Student: The target is the regulatory protein RecX from Bdellovibrionales.

Target sequence: MEDAKKRYLKALNKAADLLARRNHSEKELRDKLIKFFEEDLIDQVVAEAVERRWLLPPEELAESAARSWSRSLKSARYIQEQLKKRGLPHVEWHEEEELEKMRALLKKKFRFDEDDLLQLDYETRTKAYRFLKYRGFTDGLIRKVIHEQF

Starting minibinder: DEEELYELISAAIQALQSAGDDGRVRANRFVTADGEEGLSSAPPEQLPPSDRWVEPVEVPADEVRRLVAYFRAQ

Folding the sequences together gives this model.
């Protein structure tokens, strides 16, 4: 009894430490705790974390995370992949926001002025295309940004 | 006591959930019936009737994280 309680509190304290550092989804928390504790104990710890409101609602957490990744100019594809990995729901995205992210990335990476985009040589356009592709944007959206600028 | 410590830890974690982009936690200062000052992330209307709300405050999130570590060590 005392040893079981000590082990439970050890697991609960680990969960508290993780959640104090940043928000976690339930899946993220379980994935980290399974490295140290058995599943039955983790079920109890997660239930207590939920009761104590240590976890944000999934939709709220997903929107907060998506907003943060968008500020870092991550593509919608990257964001949805990260949300899925964490067991979080889909967050609605909009094409114009993706286009703005790509414009910002090109300005930052290639030091483009808006007027200079019309004057890009073929080699620079190819490099820009590959860069945006590497960042996870789709061919259709990349073509819109580069085609509209030429 | 142990439950009181986890209530403090829970309040700190809940406060950290709402930390803004500036890395600051928004909380409320209050005073208990026996004159002790405290901080709570709860809305003022959720305070016990014996507590008195004083003012809103902002605290660096790292300071709140250190409090969680301190409470865990007790």
């Amino acid at each position: 009894m005392e040893d079981a309680k000590k082990r439970y509190l050890k697991a609960l304290n680990k969960a508290a430490d993780l959640l104090a550092r940043r928000n976690h989804s339930e899946k993220e928390l379980r994935d980290k705790l399974i490295k140290f504790f058995e599943e039955d104990l983790i079920d109890q710890v997660v239930a207590e974390a939920v009761e104590r409101r240590w976890l944000l609602p999934p939709e709220e957490l997903a929107e907060s995370a998506a907003r943060s990744w968008s500020r870092s100019l991550k593509s919608a594809r990257y964001i949805q992949e990260q949300l899925k990995k964490r067991g979080l729901p889909h967050v609605e995205w909009h094409e114009e926001e993706e286009l703005e992210k790509m414009r910002a990335l090109l300005k930052k990476k290639f030091r483009f002025d808006e007027d200079d985009l019309l004057q890009l040589d073929y080699e620079t356009r190819t490099k820009a295309y590959r860069f945006l592709k590497y960042r996870g944007f789709t061919d259709g959206l990349i073509r819109k940004v580069i085609h509209e600028q030429f | 006591d142990e439950e009181e410590l986890y209530e403090l830890i829970s309040a700190a974690i809940q406060a950290l959930q709402s930390a803004g982009d500036d890395g600051r936690v928004r909380a409320n200062r209050f005073v208990t019936a026996d004159g002790e000052e405290g901080l709570s992330s709860a809305p003022p209307e959720q305070l016990p009737p014996s507590d008195r709300w004083v003012e809103p405050v902002e605290v660096p999130a790292d300071e709140v994280r250190r409090l969680v570590a301190y409470f865990r060590a007790q």

Tutor: Every verdict on binding here, like every structure, comes from a computed prediction and not from a measurement.

Student: The starting design is our baseline. Binder Q17, in the first helix, hydrogen bonds to the backbone of target R53 and W54 and rests against L56. What does Q17D do?

Tutor: It is predicted to be strongly deleterious, so the baseline stays. The mutant has no reliable placement on the target. Aspartate is shorter and lacks glutamine's amide donor, so it probably cannot keep those backbone bonds.

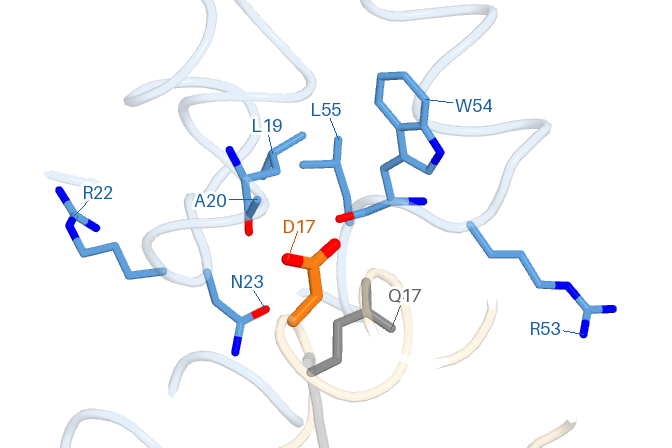
Q17D near target R53, W54 and L55, with the old side chain gray, the new one orange and target residues blue. In every panel, a dashed line is a polar contact in that particular model; the text follows the consensus of the predictions, so the two can differ.

Student: Binder D21, in a loop, forms a salt bridge with target R71. How about D21E?

Tutor: By the model, that mutant is far less likely to bind, and its position is uncertain. The charge is preserved, which suggests that side-chain length or the loop's own geometry matters here.

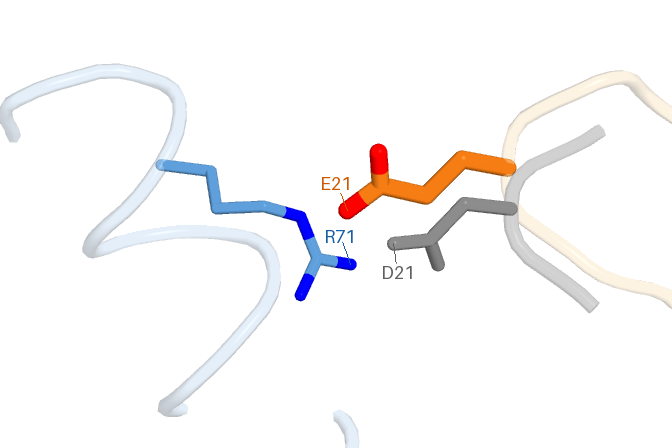
D21E beside target R71.

Student: And D21R, putting arginine in place of the aspartate that pairs with target R71?

Tutor: The prediction is strongly deleterious, with no dependable complex. A positive side chain gives up the salt bridge and may repel the target's arginine.

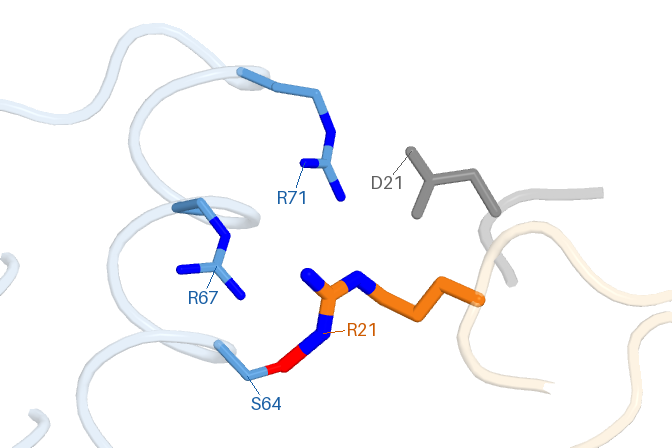
D21R with target S64, R67 and R71.

Student: In the binder's second helix, V68 sits against target A20. What happens with V68A?

Tutor: Binding becomes much less likely, by the model, and no clear docking emerges. The target's alanine offers only a methyl group, so the binder probably needs valine's bulk to close the gap between them.

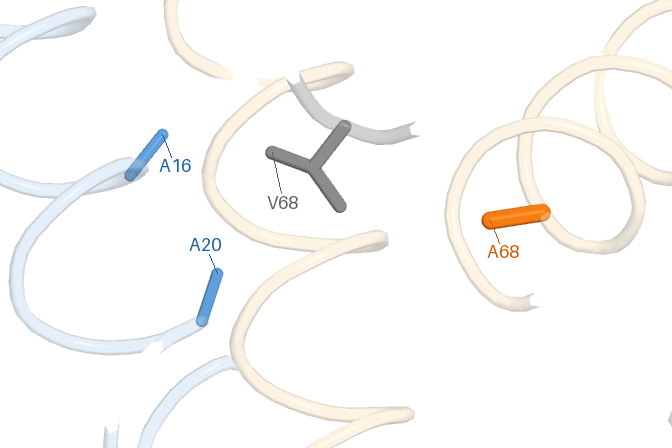
V68A with target A16 and A20.

Student: Binder R65, on that same helix, touches target A20 and hydrogen bonds to the backbone of A20 and R21. What about R65E?

Tutor: This edit is predicted to be highly deleterious, leaving the binder's placement unresolved. Arginine can donate hydrogen bonds to backbone carbonyls near the end of a target helix. Glutamate cannot, and its negative charge probably suits those oxygens poorly.

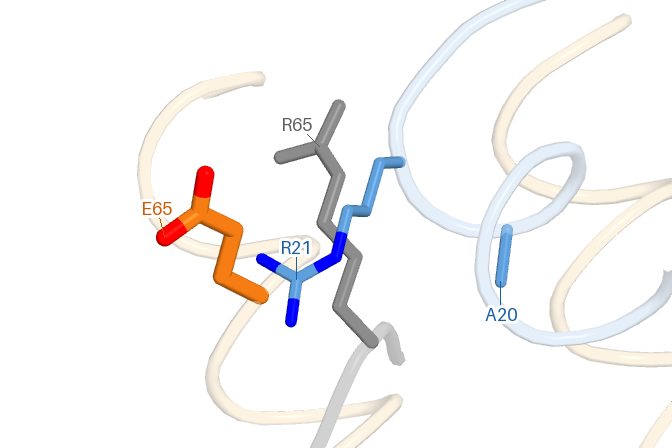
R65E beside target A20 and R21.

Student: Back at the binder's loop, what if D21N replaces the partner of target R71?

Tutor: The mutant is far less likely to bind, by the model. N21 makes no lasting contact with the target. Since asparagine is close to aspartate in size but neutral, the missing charge is a plausible cause.

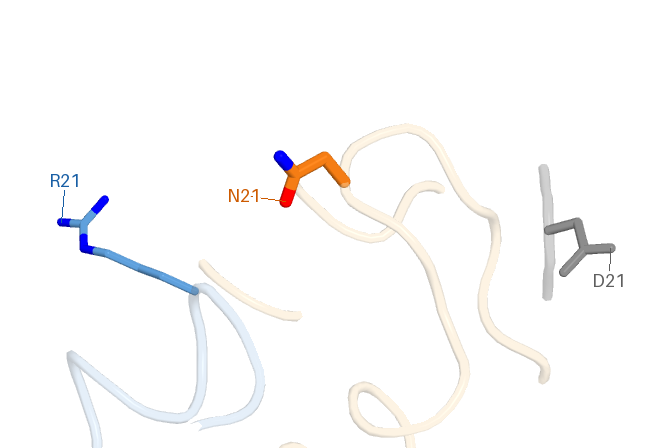
D21N shown with target R21.

Student: Binder L16, in the first helix, leans on target A20. How does L16V fare?

Tutor: It is predicted to be strongly deleterious. V16 touches target A20 and R22, but the binder shifts. Binder Y6 loses its contact with target L9 and its hydrogen bond to N13, and binder Q14 loses its bond to the backbone of target R52. Binder R65 also ends up near the like charge of target R21. A different shape at this one position seems to unsettle the whole helix's fit.

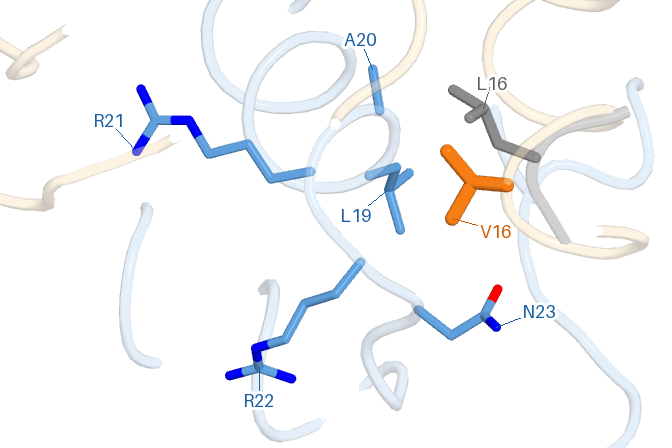
L16V with target A20, R21 and R22.

Student: Binder I13, also in the first helix, lies against target A16 and W54. What does I13T give?

Tutor: A mutant much less likely to bind, by the model, with no trustworthy arrangement of the two chains. Threonine is smaller and more polar, so it probably covers this nonpolar patch less well.

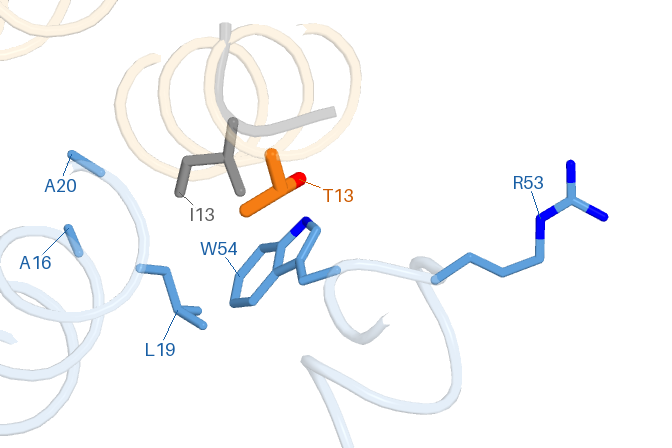
I13T near target A16, A20 and W54.

Student: Earlier in that helix, binder Y6 contacts target L9, L12 and R52 and hydrogen bonds to N13. What about Y6G?

Tutor: The predicted effect is severely deleterious, and the binder finds no definite seat. Glycine removes both the ring and its hydroxyl, and its flexibility may weaken the helix as well.

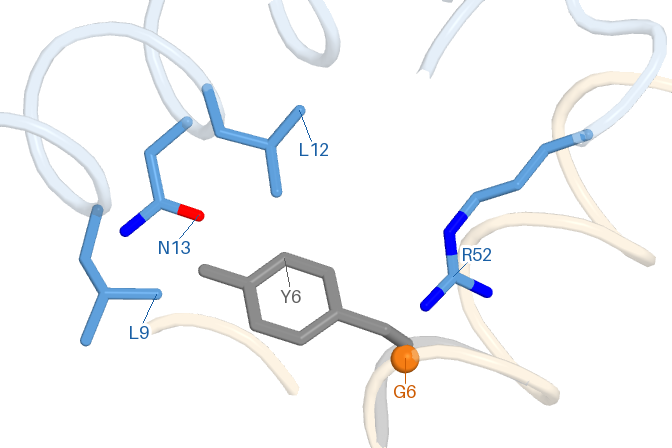
Y6G with target L9, L12, N13 and R52.

Student: Suppose the binder's isoleucine against target A16 and W54 becomes valine, I13V.

Tutor: By the model, binding is far less likely, and the contacts cannot be read with confidence. Valine is nonpolar and branched like isoleucine, but has one carbon fewer. Being hydrophobic is apparently insufficient without the reach to fill this space.

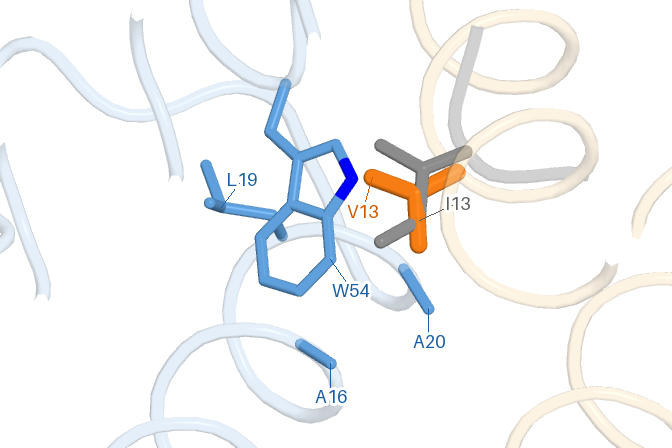
I13V near target A16, L19 and W54.

Student: What about D21S, at the binder position that bridges to target R71?

Tutor: It is predicted to be strongly deleterious, with no settled binding mode. Serine is small and polar but cannot form a salt bridge. Taken with the other edits here, this suggests that aspartate's charge and length both count in this baseline.

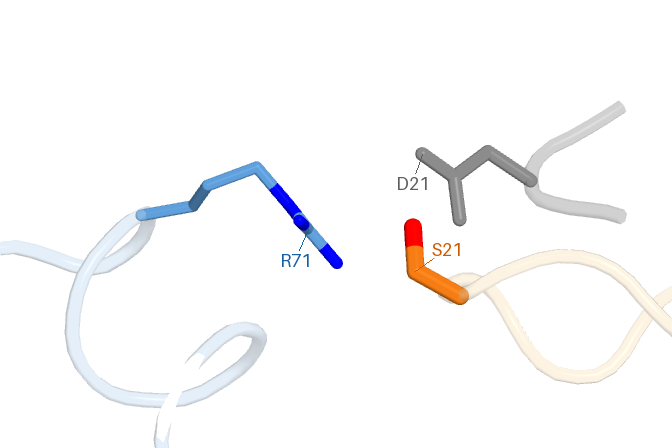
D21S beside target R71.

Student: Near the start of the first helix, binder E2 forms a salt bridge with target K5 and touches L9. How does E2D do?

Tutor: That mutant is much less likely to bind, by the model, and cannot be placed reliably. The shorter acid may be unable to reach the target's lysine while also lying against its leucine.

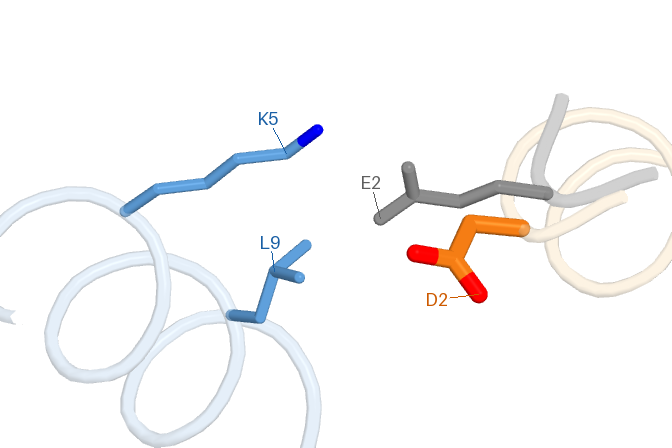
E2D with target K5 and L9.

Student: And E2L, giving target K5 and L9 a leucine instead of that glutamate?

Tutor: Strongly deleterious, the prediction says, with no convincing complex. Leucine could in principle touch target L9, but it cannot pair with K5. The position seems to need charge and reach together.

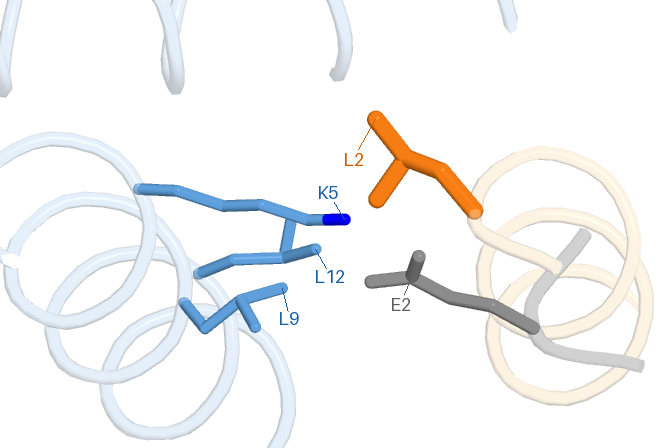
E2L with target K5, L9 and L12.

Student: Binder S10, midway along the first helix, touches target W54 and hydrogen bonds to it. What follows from S10P?

Tutor: The model makes binding far less likely and leaves the orientation uncertain. Proline has neither serine's hydroxyl nor a backbone amide hydrogen, so it probably both loses the bond and distorts the helix.

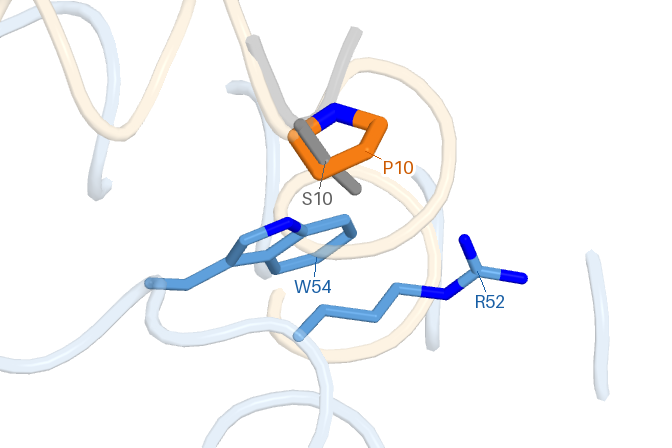
S10P near target R52 and W54.

Student: What if the binder's leucine on target A20 becomes tyrosine, L16Y?

Tutor: That is predicted to be highly deleterious, and no firm placement results. The large ring may crowd the target's surface. Given the valine result too, leucine's particular size and shape appear to suit this spot.

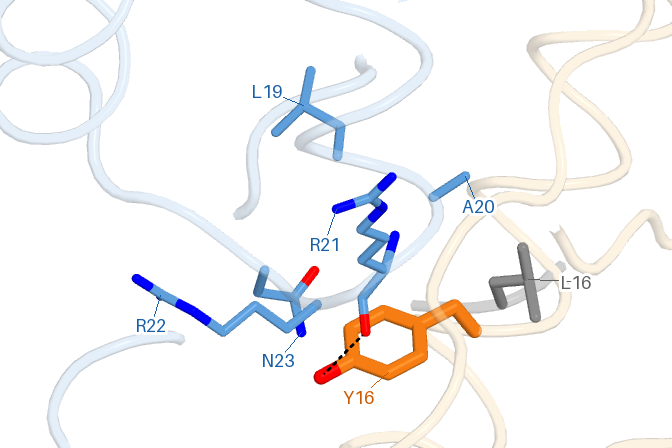
L16Y with target L19, A20, R21 and R22.

Student: How about I13N, where the binder meets target A16 and W54?

Tutor: It is far less likely to bind, by the model, with no credible docking. A polar amide is probably a poor match for a methyl group and an indole ring. Like threonine and valine, asparagine offers less nonpolar surface than isoleucine.

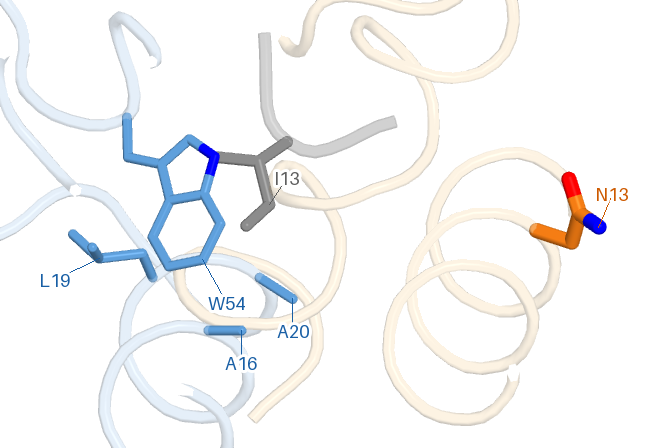
I13N near target A16, A20 and W54.

Student: The baseline is still the starting design. Binder E4 is in the first helix and has no persistent contact with the target. What does E4R do?

Tutor: It is predicted to be beneficial, and this mutant becomes the baseline. R4 has no persistent target contact either, so the contacts do not explain the gain. One possibility is that a positive residue eases repulsion within the binder's very acidic opening stretch.

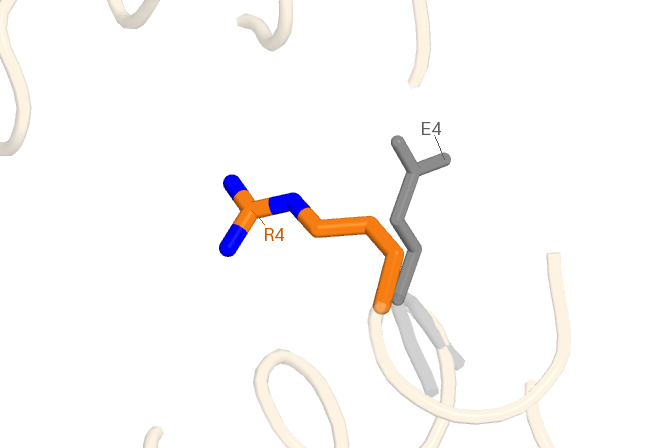
E4R, with no target residue close enough to draw.

Student: With R4 in place, what about D51V? Binder D51 lies in a loop, without any stable contact to the target.

Tutor: By the model, the mutant is less likely to bind than the baseline, so D51 stays. V51 does not engage the target either, leaving the cause unclear. Aspartate often supports turns, and valine might disturb the loop's shape.

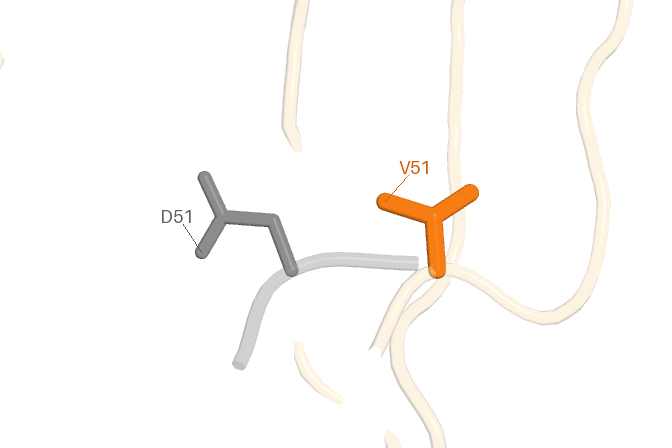
D51V, with no target residue near enough to show.

Student: Binder E36, in the second strand, makes no regular contact with the target. How does E36L fare on the E4R baseline?

Tutor: The edit is predicted to be beneficial and is kept. L36 also forms no lasting target contact, so any reason is a guess. Leucine may suit the strand or improve packing within the binder.

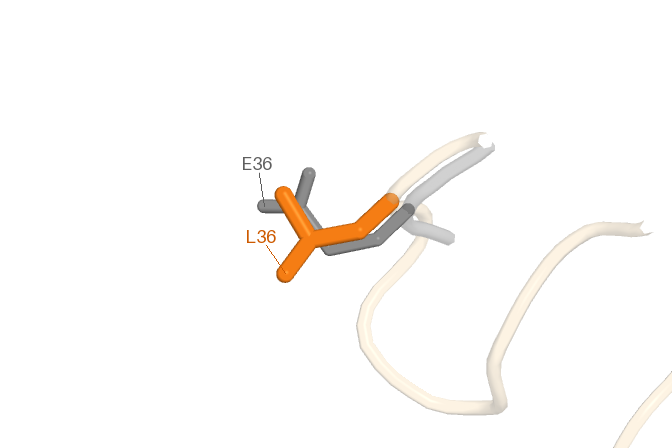
E36L, with no target residue within drawing range.

Student: Which design comes out best overall?

Tutor: The one carrying E4R and E36L. By the model, it is far more likely to bind than the starting design, and its interface is predicted with confidence.

Final sequence: DEERLYELISAAIQALQSAGDDGRVRANRFVTADGLEGLSSAPPEQLPPSDRWVEPVEVPADEVRRLVAYFRAQ

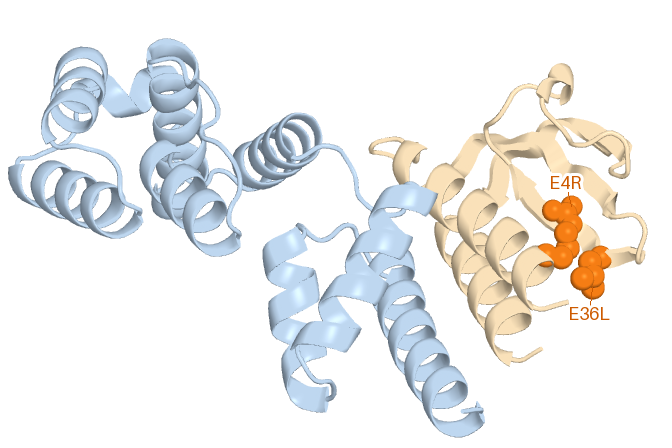
The whole final complex, with the target pale blue, the binder pale orange and the side chains changed by E4R and E36L as orange spheres.

Student: So what does this target want from a binder?

Tutor: The predictions favor a closely fitted nonpolar center: binder I13 against target A16 and W54, with binder L16 and V68 around target A20. Beside it, they favor a large aromatic residue like binder Y6, which covers target L9, L12, R52 and W54 and hydrogen bonds to N13. Target W54 also meets binder I9 and bonds to binder S10.

Around that center, they favor long hydrogen bond donors at binder Q17 and R65, reaching the target's backbone, and glutamate at binder position 2, facing target K5. Aspartate is preferred at binder position 21 over every replacement tried, although its bridge to target R71 is not among the final contacts. Binder E3 and R72 form salt bridges with target R52 and D17, respectively, and binder Q14 bonds to the backbone of target R52, but no mutant tests them.

The predictions argue against shrinking the nonpolar contacts or making them polar, putting a bulky ring at binder position 16, placing glycine or proline at the first helix's contacts, and reversing interface charges. Even exchanging aspartate and glutamate is costly at binder positions 2 and 21. The predicted gains come from keeping the contact residues and editing outside them, though D51V shows that such positions can carry a cost too.